The target is the mobilisation protein MobC from Bacillota: MENRTEKITFRVTPSELKIIENKAKESNIKVSEYVRQSSLGKDIIVIRDLEELVKEVNAIGRNLNQLAILCHQGKITCLKLDYVENKLDKVWQSLNLLVIKTKRKRN

The starting design is an 80-residue minibinder: SKTEKAIRRVERLIRMLQRIAKVLGKIIKKEKDPKIKKILIRVLSLVLKIIEGFKELKELLEEIREEERRRSGGSSSSNN

In silico complex, binder last:
């Protein structure tokens, strides 16, 4: 993921600022992040979040293939399974959040 | 387009996860240790939930693609 190294500066009226602040608060994010996401559009933000999630799932996919090998060898342990389960749960939570974000921005 | 590339990536991911779910199902059937079997069943349940989540996301991405096509045929609208 690319680092955020650049700034954008612009002026708004007091009433515009209040509207922007309220919208950011409704989304539970900082004003700067709200403006960035709104300007980039939801397709760009959804695609970026999805690409990170795809990397996580591919990494877990390799771990799941390793589980199949370990089971055939009789070497599977509860600790290794618990680790994989925990990683999958985090992926599911991130995926569910992304789906919710995508639905909300449609309106 | 980036949206179409995202859709294709999600499709490939769903296919991979479906294959993994089939393999997990076969492993669960053969596993004798009830502790290990129980955890494997929870792992399979999570894989299936993730598959369904990606299917829903794919549908939403397809709707975004259709919206982009409509906007390309007309003038750009405001944010929101």
């Amino acid at each position: 993921m690319e680092n955020r190294t650049e700034k954008i500066t612009f002026r708004v009226t007091p009433s515009e600022l209040k509207i922007i602040e309220n919208k950011a608060k409704e989304s539970n994010i900082k004003v700067s992040e709200y403006v960035r996401q709104s300007s980039l559009g939801k397709d760009i933000i959804v695609i970026r979040d999805l690409e990170e999630l795809v990397k996580e799932v591919n990494a877990i996919g390799r771990n799941l293939n390793q589980l199949a090998i370990l089971c055939h060898q009789g070497k599977i342990t509860c600790l290794k399974l618990d680790y994989v389960e925990n990683k999958l749960d985090k992926v599911w939570q991130s995926l569910n959040l992304l789906v919710i974000k995508t639905k909300r921005k449609r309106n | 387009s980036k949206t179409e590339k995202a859709i294709r990536r999600v499709e490939r991911l769903i296919r991979m996860l479906q294959r993994i779910a089939k393999v997990l199902g076969k492993i669960i059937k053969k596993e004798k240790d009830p502790k290990i079997k129980k955890i494997l069943i929870r792992v399979l349940s999570l894989v299936l939930k993730i598959i369904e989540g990606f299917k829903e996301l794919k549908e939403l991405l397809e709707e975004i693609r259709e919206e982009e096509r409509r906007r390309s045929g007309g003038s750009s609208s405001s944010n929101n």

The site is a long, mostly helical surface. Binder helix 1 follows the target from Leu50 through Val57 and Leu64 to Cys71. Binder helix 2 covers target Leu81, Leu88, Trp92 and Leu95, and forms salt bridges with target Glu85, Lys103 and Arg106.

All structures, and all judgments of whether binding rises, falls or holds, are computed rather than measured. Each variant is made from the best design so far, called the parent, and its mutations are kept only if it improves on that parent.

## Variant 1: I20Q

Relative to the parent, I20Q is predicted to bind better. In binder helix 1, Ile20 rests against target Leu64. Glutamine preserves that contact, and its amide adds a hydrogen bond to target Asn65, the likely source of the gain. This variant becomes the parent.

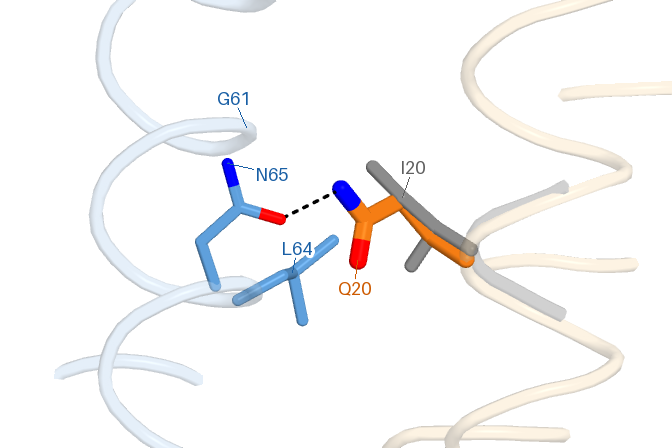
I20Q beside target Gly61, Leu64 and Asn65, with the old side chain gray, the new one orange and target residues blue. Throughout, dashed lines are the polar contacts of just the one model drawn; the text goes by what most predictions agree on, which may be fewer bonds.

## Variant 2: I50A+F54Y+E56F

With I50A+F54Y+E56F, the binder is expected to grip the target far less well. In the parent, these helix 2 residues cover a hydrophobic stretch including target Val57, Leu88, Trp92 and Leu95, and pair with target Lys103. The variant cannot be placed reliably. Lost bulk, a buried hydroxyl and a missing salt bridge are all possible causes.

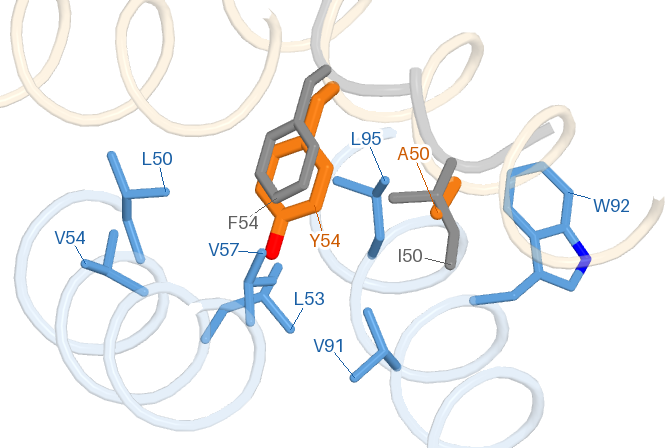
F54Y and I50A overlaid on the parent's pose, near target Val57, Trp92 and Leu95.

## Variant 3: E67R

For E67R, computed binding is weaker than the parent's. Glu67, late in binder helix 2, only grazes target Arg106, and arginine finds no lasting partner. Binder Glu56 also loses its packing against target Lys103. A positive charge probably suits this basic end of the site poorly.

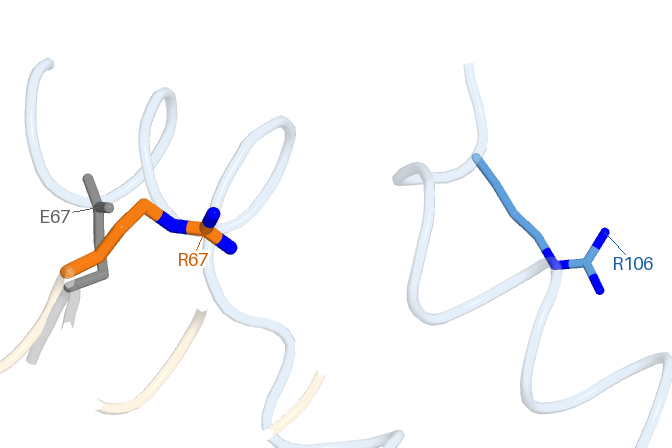
E67R near target Arg106.

## Variant 4: I50Y+L57M+L60Y

I50Y+L57M+L60Y sends predicted binding sharply down. Along the parent's helix 2, Ile50 meets the patch around target Trp92, Leu57 meets target Leu50, Leu98 and Val99, and Leu60 meets target Thr102 and Lys103. No dependable complex emerges. The tyrosines may crowd the interface, but their effects cannot be separated from the methionine's.

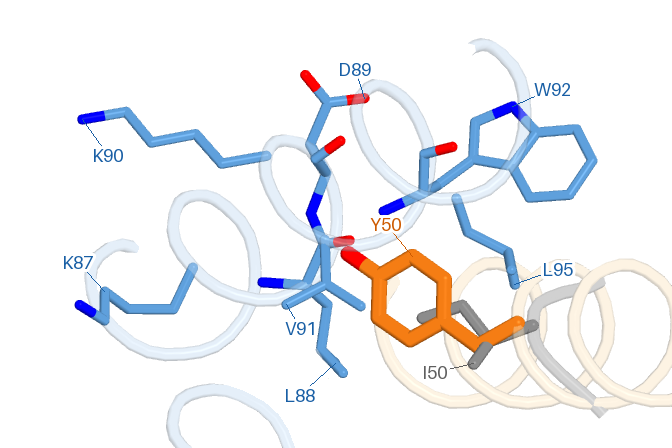
I50Y overlaid on the parent's pose, among target Leu88, Val91, Trp92 and Leu95.

## Variant 5: K49W

Once K49W is introduced, the design becomes a much weaker binder in the prediction. Lys49 of binder helix 2 lies against target Trp92, and so does the new tryptophan. Lysine often pairs well with an aromatic ring, but the contacts alone do not explain the drop.

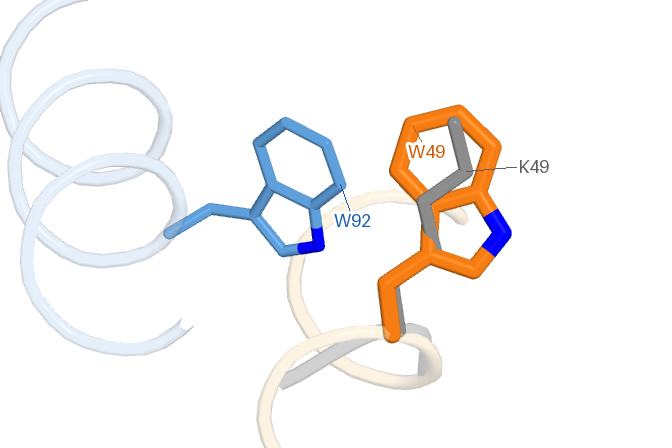
K49W beside target Trp92.

## Variant 6: R9K+Q20I+K35E

Variant R9K+Q20I+K35E has lower predicted affinity than the parent. In binder helix 1, Lys9 retains the salt bridge to target Glu51, while Ile20 gives up the hydrogen bond to target Asn65. In helix 2, Glu35 scarcely reaches target Cys78, where lysine packs. Binder Met16 and Glu56 also lose packing contacts. The missing hydrogen bond plausibly contributes, given variant 1.

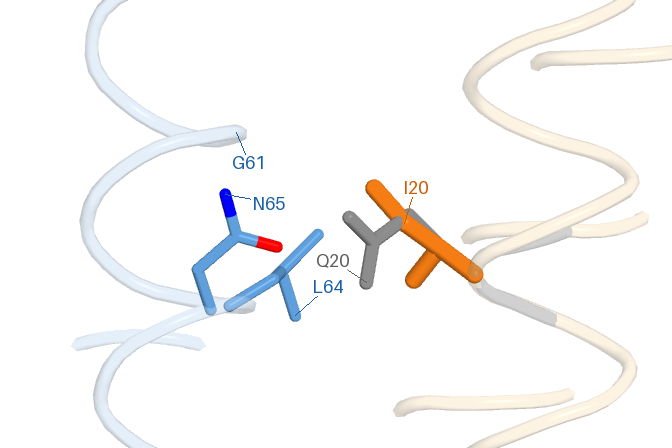
Q20I with target Gly61, Leu64 and Asn65.

## Variant 7: K2E+V23E+F54L

Compared with the parent, K2E+V23E+F54L is predicted to bind better. In binder helix 1, Glu2 drops a marginal contact with target Ile47, and Glu23 trades valine's light touch on target Ala68 for a hydrogen bond to target His72. In helix 2, Leu54 keeps target Leu95 but releases Leu53 and Val57.

Binder Arg9, Gln20 and Val47 gain packing against target Val54, Gly61 and Leu64, respectively. The new bond may help, and the smaller leucine may let the helices settle, though neither effect is isolated. All three mutations pass into the new parent.

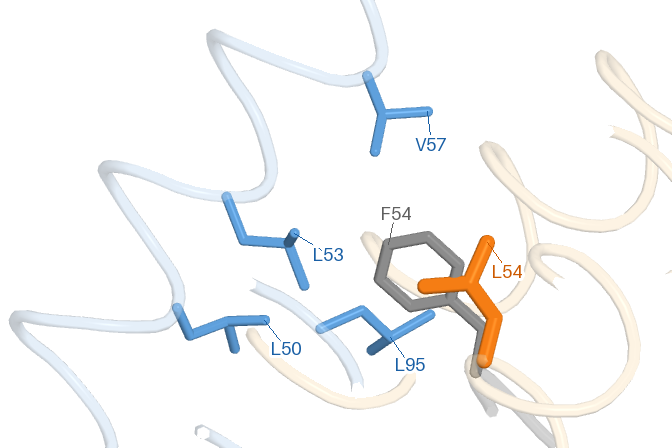
F54L among target Leu50, Leu53, Val57 and Leu95.

## Variant 8: E23W

With E23W, the modelled grip on the target is far worse. The helix 1 tryptophan leans on target Ala68 but forfeits the hydrogen bond to target His72. Binder Arg9 and Val47 lose their recently gained packing, and Gln20 loses a hydrogen bond to the backbone of target Gly61. The large ring may disturb how the whole binder sits.

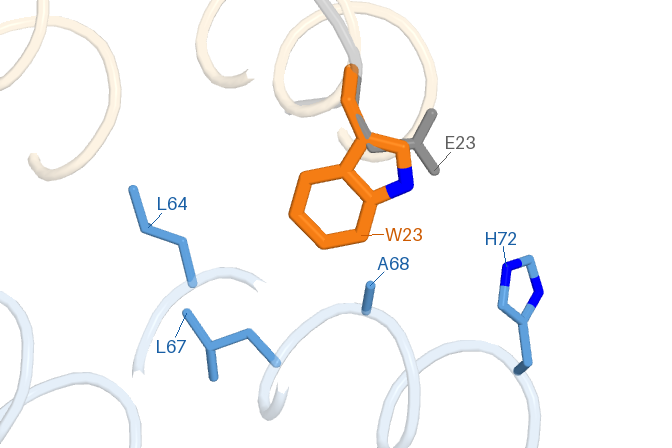
E23W near target Leu64, Leu67, Ala68 and His72.

## Variant 9: L13Y+I27M+I39F

The predicted binding of L13Y+I27M+I39F is far weaker than the parent's. In the parent, Leu13 and Ile27 of helix 1 cover target Val54, Val57, Ala68 and Cys71, while Ile39 of helix 2 covers target Cys78 and Leu81. The variant has no trustworthy bound arrangement, so crowding by the aromatic rings is only a conjecture.

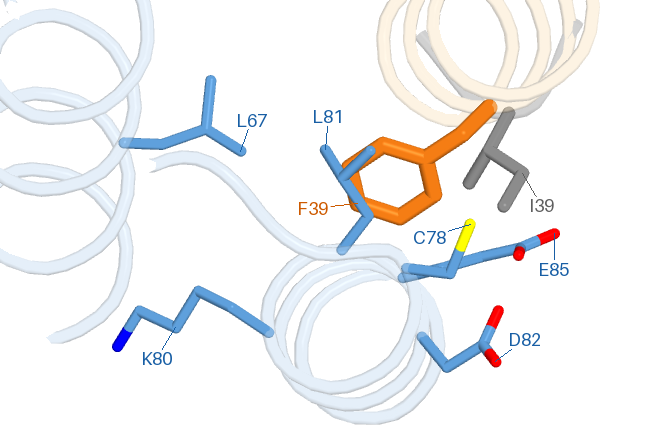
I39F overlaid on the parent's pose, near target Cys78, Leu81 and Glu85.

## Variant 10: M16W

M16W takes computed binding far below the parent's. Met16 in binder helix 1 spans target Val57 and Gly61, whereas tryptophan keeps only Gly61. One turn away, binder Gln20 loses both its packing and its hydrogen bond at that glycine. Although binder Leu57 gains target Thr102, flexible methionine appears to fit better than a rigid ring.

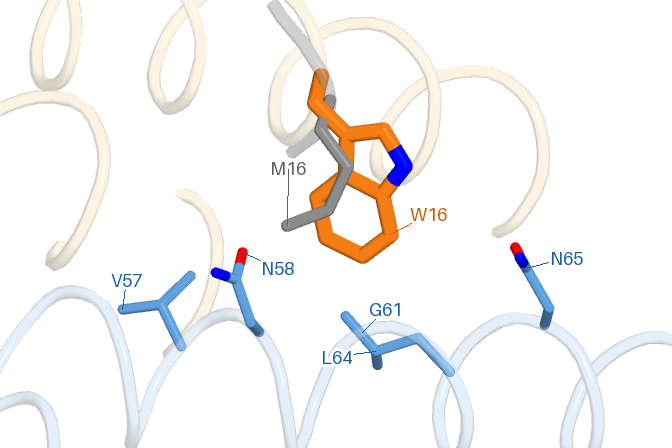
M16W beside target Val57, Asn58 and Gly61.

## Variant 11: Q20I

Once Q20I is introduced alone, the binder is expected to hold much more weakly. Isoleucine still contacts target Gly61 and Leu64, but it cannot hydrogen-bond to the Gly61 backbone or to target Asn65. Far away, binder Arg71 loses a bond to the backbone of target Gly41 and approaches the like-charged target Lys42. Together with variant 1, this points to the value of the amide.

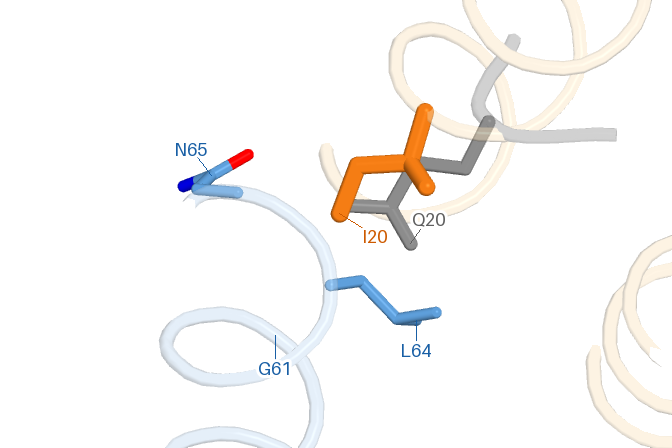
Q20I against target Gly61, Leu64 and Asn65.

## Variant 12: E23M+K49M+E59R

Variant E23M+K49M+E59R shows a large decrease in predicted affinity. Binder Met23 exchanges the hydrogen bond to target His72 for packing against target Leu64 and Ala68. In helix 2, Met49 stays on target Trp92, position 59 remains without a stable partner, and Glu56 loses target Val99. As in variant 8, nonpolar contact seems a poor substitute for the bond, though the other mutations may contribute.

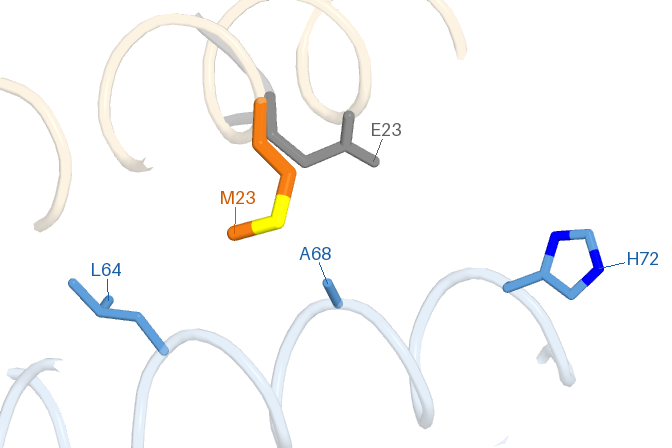
E23M with target Leu64, Ala68 and His72.

## Variant 13: A6G

Relative to the parent, A6G is predicted to bind better. Near the start of binder helix 1, alanine and glycine alike only brush target Leu50, and binder Arg71 loses its bond to target Gly41. These contacts do not account for the gain, especially as glycine usually destabilises helices. A6G is carried into the new parent.

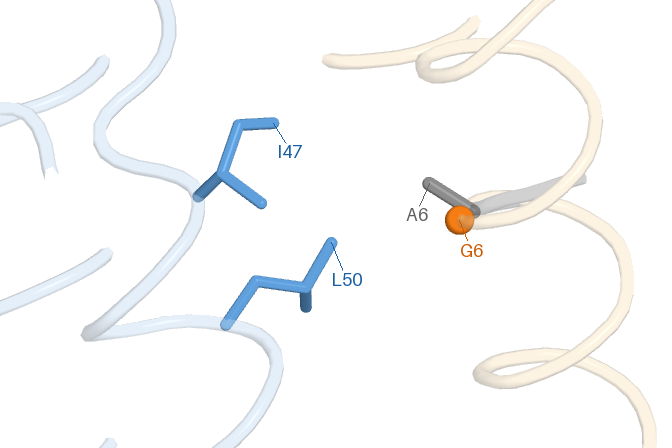
A6G near target Ile47 and Leu50.

## Variant 14: T3V+I50L+E56Y

With T3V+I50L+E56Y, the computed hold on the target is far worse. Val3 in binder helix 1 gains a contact with target Asp43. In helix 2, Leu50 shifts from target Leu88 toward Leu95, and Tyr56 lies against target Val99 and Lys103 without glutamate's salt bridge. New packing elsewhere, by binder Ile36 and Leu57, apparently fails to compensate.

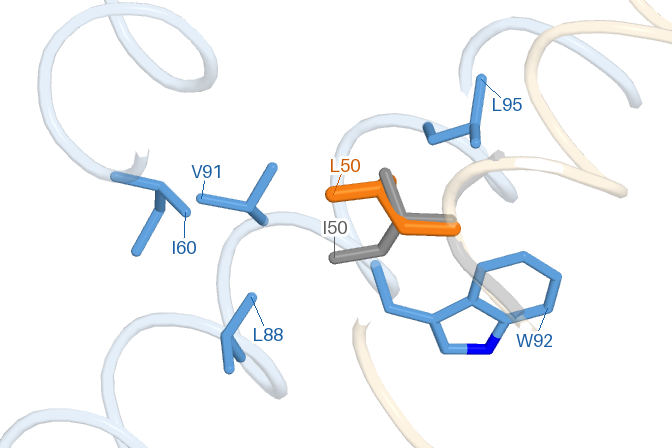
I50L among target Leu88, Val91, Trp92 and Leu95.

## Variant 15: I50L

For I50L alone, predicted binding is weaker than the parent's. Binder Leu50 again keeps target Val91 and Trp92 while swapping Leu88 for Leu95, suggesting that isoleucine's branching fits this patch better. The loss is smaller than in variant 14, so T3V, E56Y or both probably add to the penalty there.

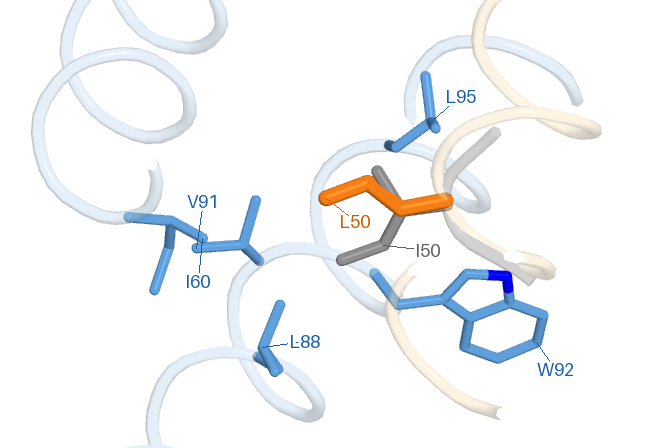
I50L with target Ile60, Leu88, Val91, Trp92 and Leu95.

## Variant 16: G53I

G53I brings predicted binding steeply down. Gly53 of binder helix 2 lies just within reach of target Trp92, Leu95 and Val99, and isoleucine there yields no convincing complex. What looks like a gap to fill may be clearance that the helices need to approach each other.

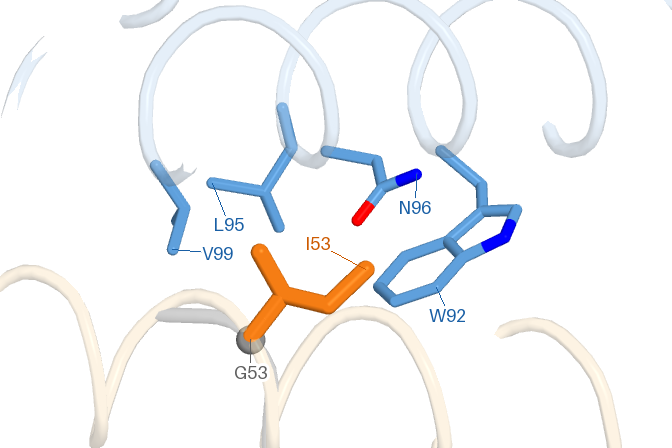
G53I overlaid on the parent's pose, facing target Trp92, Leu95, Asn96 and Val99.

## Variant 17: I36M+L54Y+E63Y

Once I36M+L54Y+E63Y is introduced, the design is modelled as a far weaker binder. In the parent's helix 2, Ile36 contacts target Ile76 and Leu81, Leu54 contacts target Leu95, and Glu63 pairs with target Arg106. The variant's placement is uncertain. Tyrosine cannot supply that salt bridge and may be too large at position 54, but neither cause is isolated.

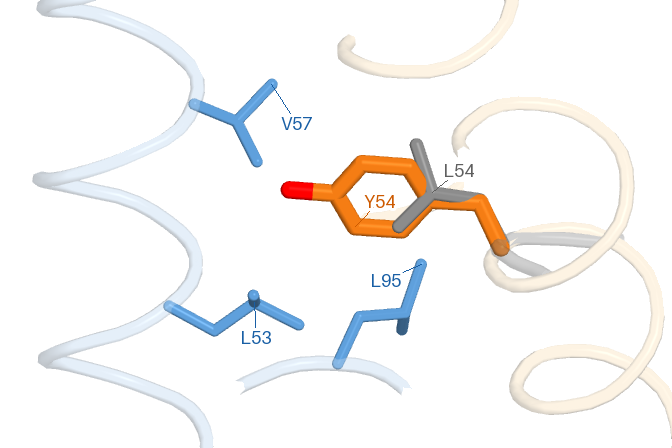
L54Y overlaid on the parent's pose, near target Leu53, Val57 and Leu95.

## Variant 18: Q20H+I36D+L54F

Variant Q20H+I36D+L54F has greatly reduced computed affinity. Binder His20 keeps glutamine's packing but neither hydrogen bond. Binder Asp36 loses target Ile76 and puts a charge beside target Leu81, while binder Lys35 and Ile39 both lose target Cys78. Binder Phe54 regains target Leu53 and Val57. The missing bonds and the charge on a hydrophobic patch are both plausible costs.

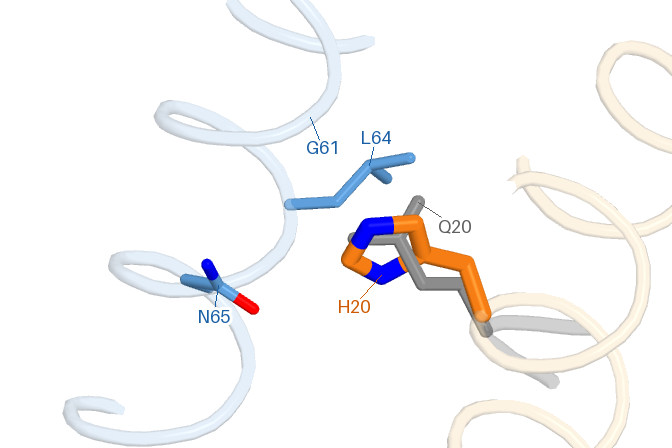
Q20H beside target Gly61, Leu64 and Asn65.

## Variant 19: L24R+I39L+L57F

Against the parent, L24R+I39L+L57F is predicted to bind far worse. The parent's Leu24, in helix 1, skims target Leu64 and Leu67. In its helix 2, Ile39 meets target Cys78 and Leu81, and Leu57 meets target Leu98. No reliable structure is obtained. A charge among leucines, altered branching or an oversized ring could each be responsible.

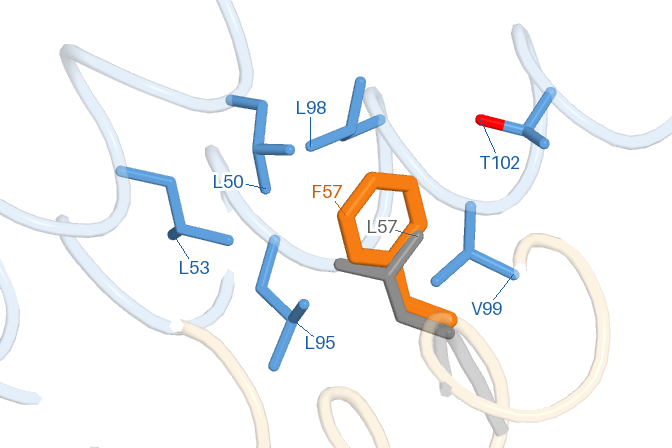
L57F overlaid on the parent's pose, near target Leu50, Leu98, Val99 and Thr102.

## The final design

The best design is variant 13, which carries K2E+A6G+I20Q+V23E+F54L: SETEKGIRRVERLIRMLQRQAKELGKIIKKEKDPKIKKILIRVLSLVLKIIEGLKELKELLEEIREEERRRSGGSSSSNN

It is predicted to bind far better than the starting design, and its interface is modelled with confidence.

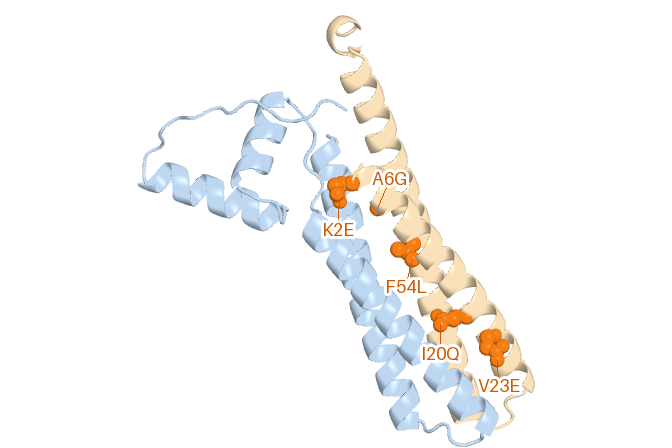
The final complex, with the target pale blue, the binder pale orange and the side chains that differ from the start as orange spheres.

## What MobC wants from a binder

The predictions favor a core of medium-sized nonpolar side chains. On binder helix 1, Val10, Leu13, Met16, Leu17 and Ile27 follow the target from Leu50 to Cys71. On helix 2, Ile36, Ile39, Leu40, Val43, Leu46, Val47, Ile50, Leu54 and Leu57 cover the target from Ile76 to Leu98. Single mutations support binder Met16, Ile50 and Gly53, and also Gly6 and Lys49, for reasons the contacts leave open.

Around this core, the predictions favor matched polar partners. The clearest is binder Gln20, which bonds to target Asn65 and the Gly61 backbone, followed by binder Glu23 with target His72. Binder Arg42 pairs with target Glu85, while binder Glu56, Glu63 and Glu67 complement target Lys103 and Arg106.

The changes to avoid, according to these predictions, are replacing those hydrogen bonds with hydrophobic contact, placing a positive charge near target Arg106, and adding bulk at binder position 53. Every variant that introduces an aromatic residue fares far worse, although only the tryptophans at binder positions 16, 23 and 49 are tested alone.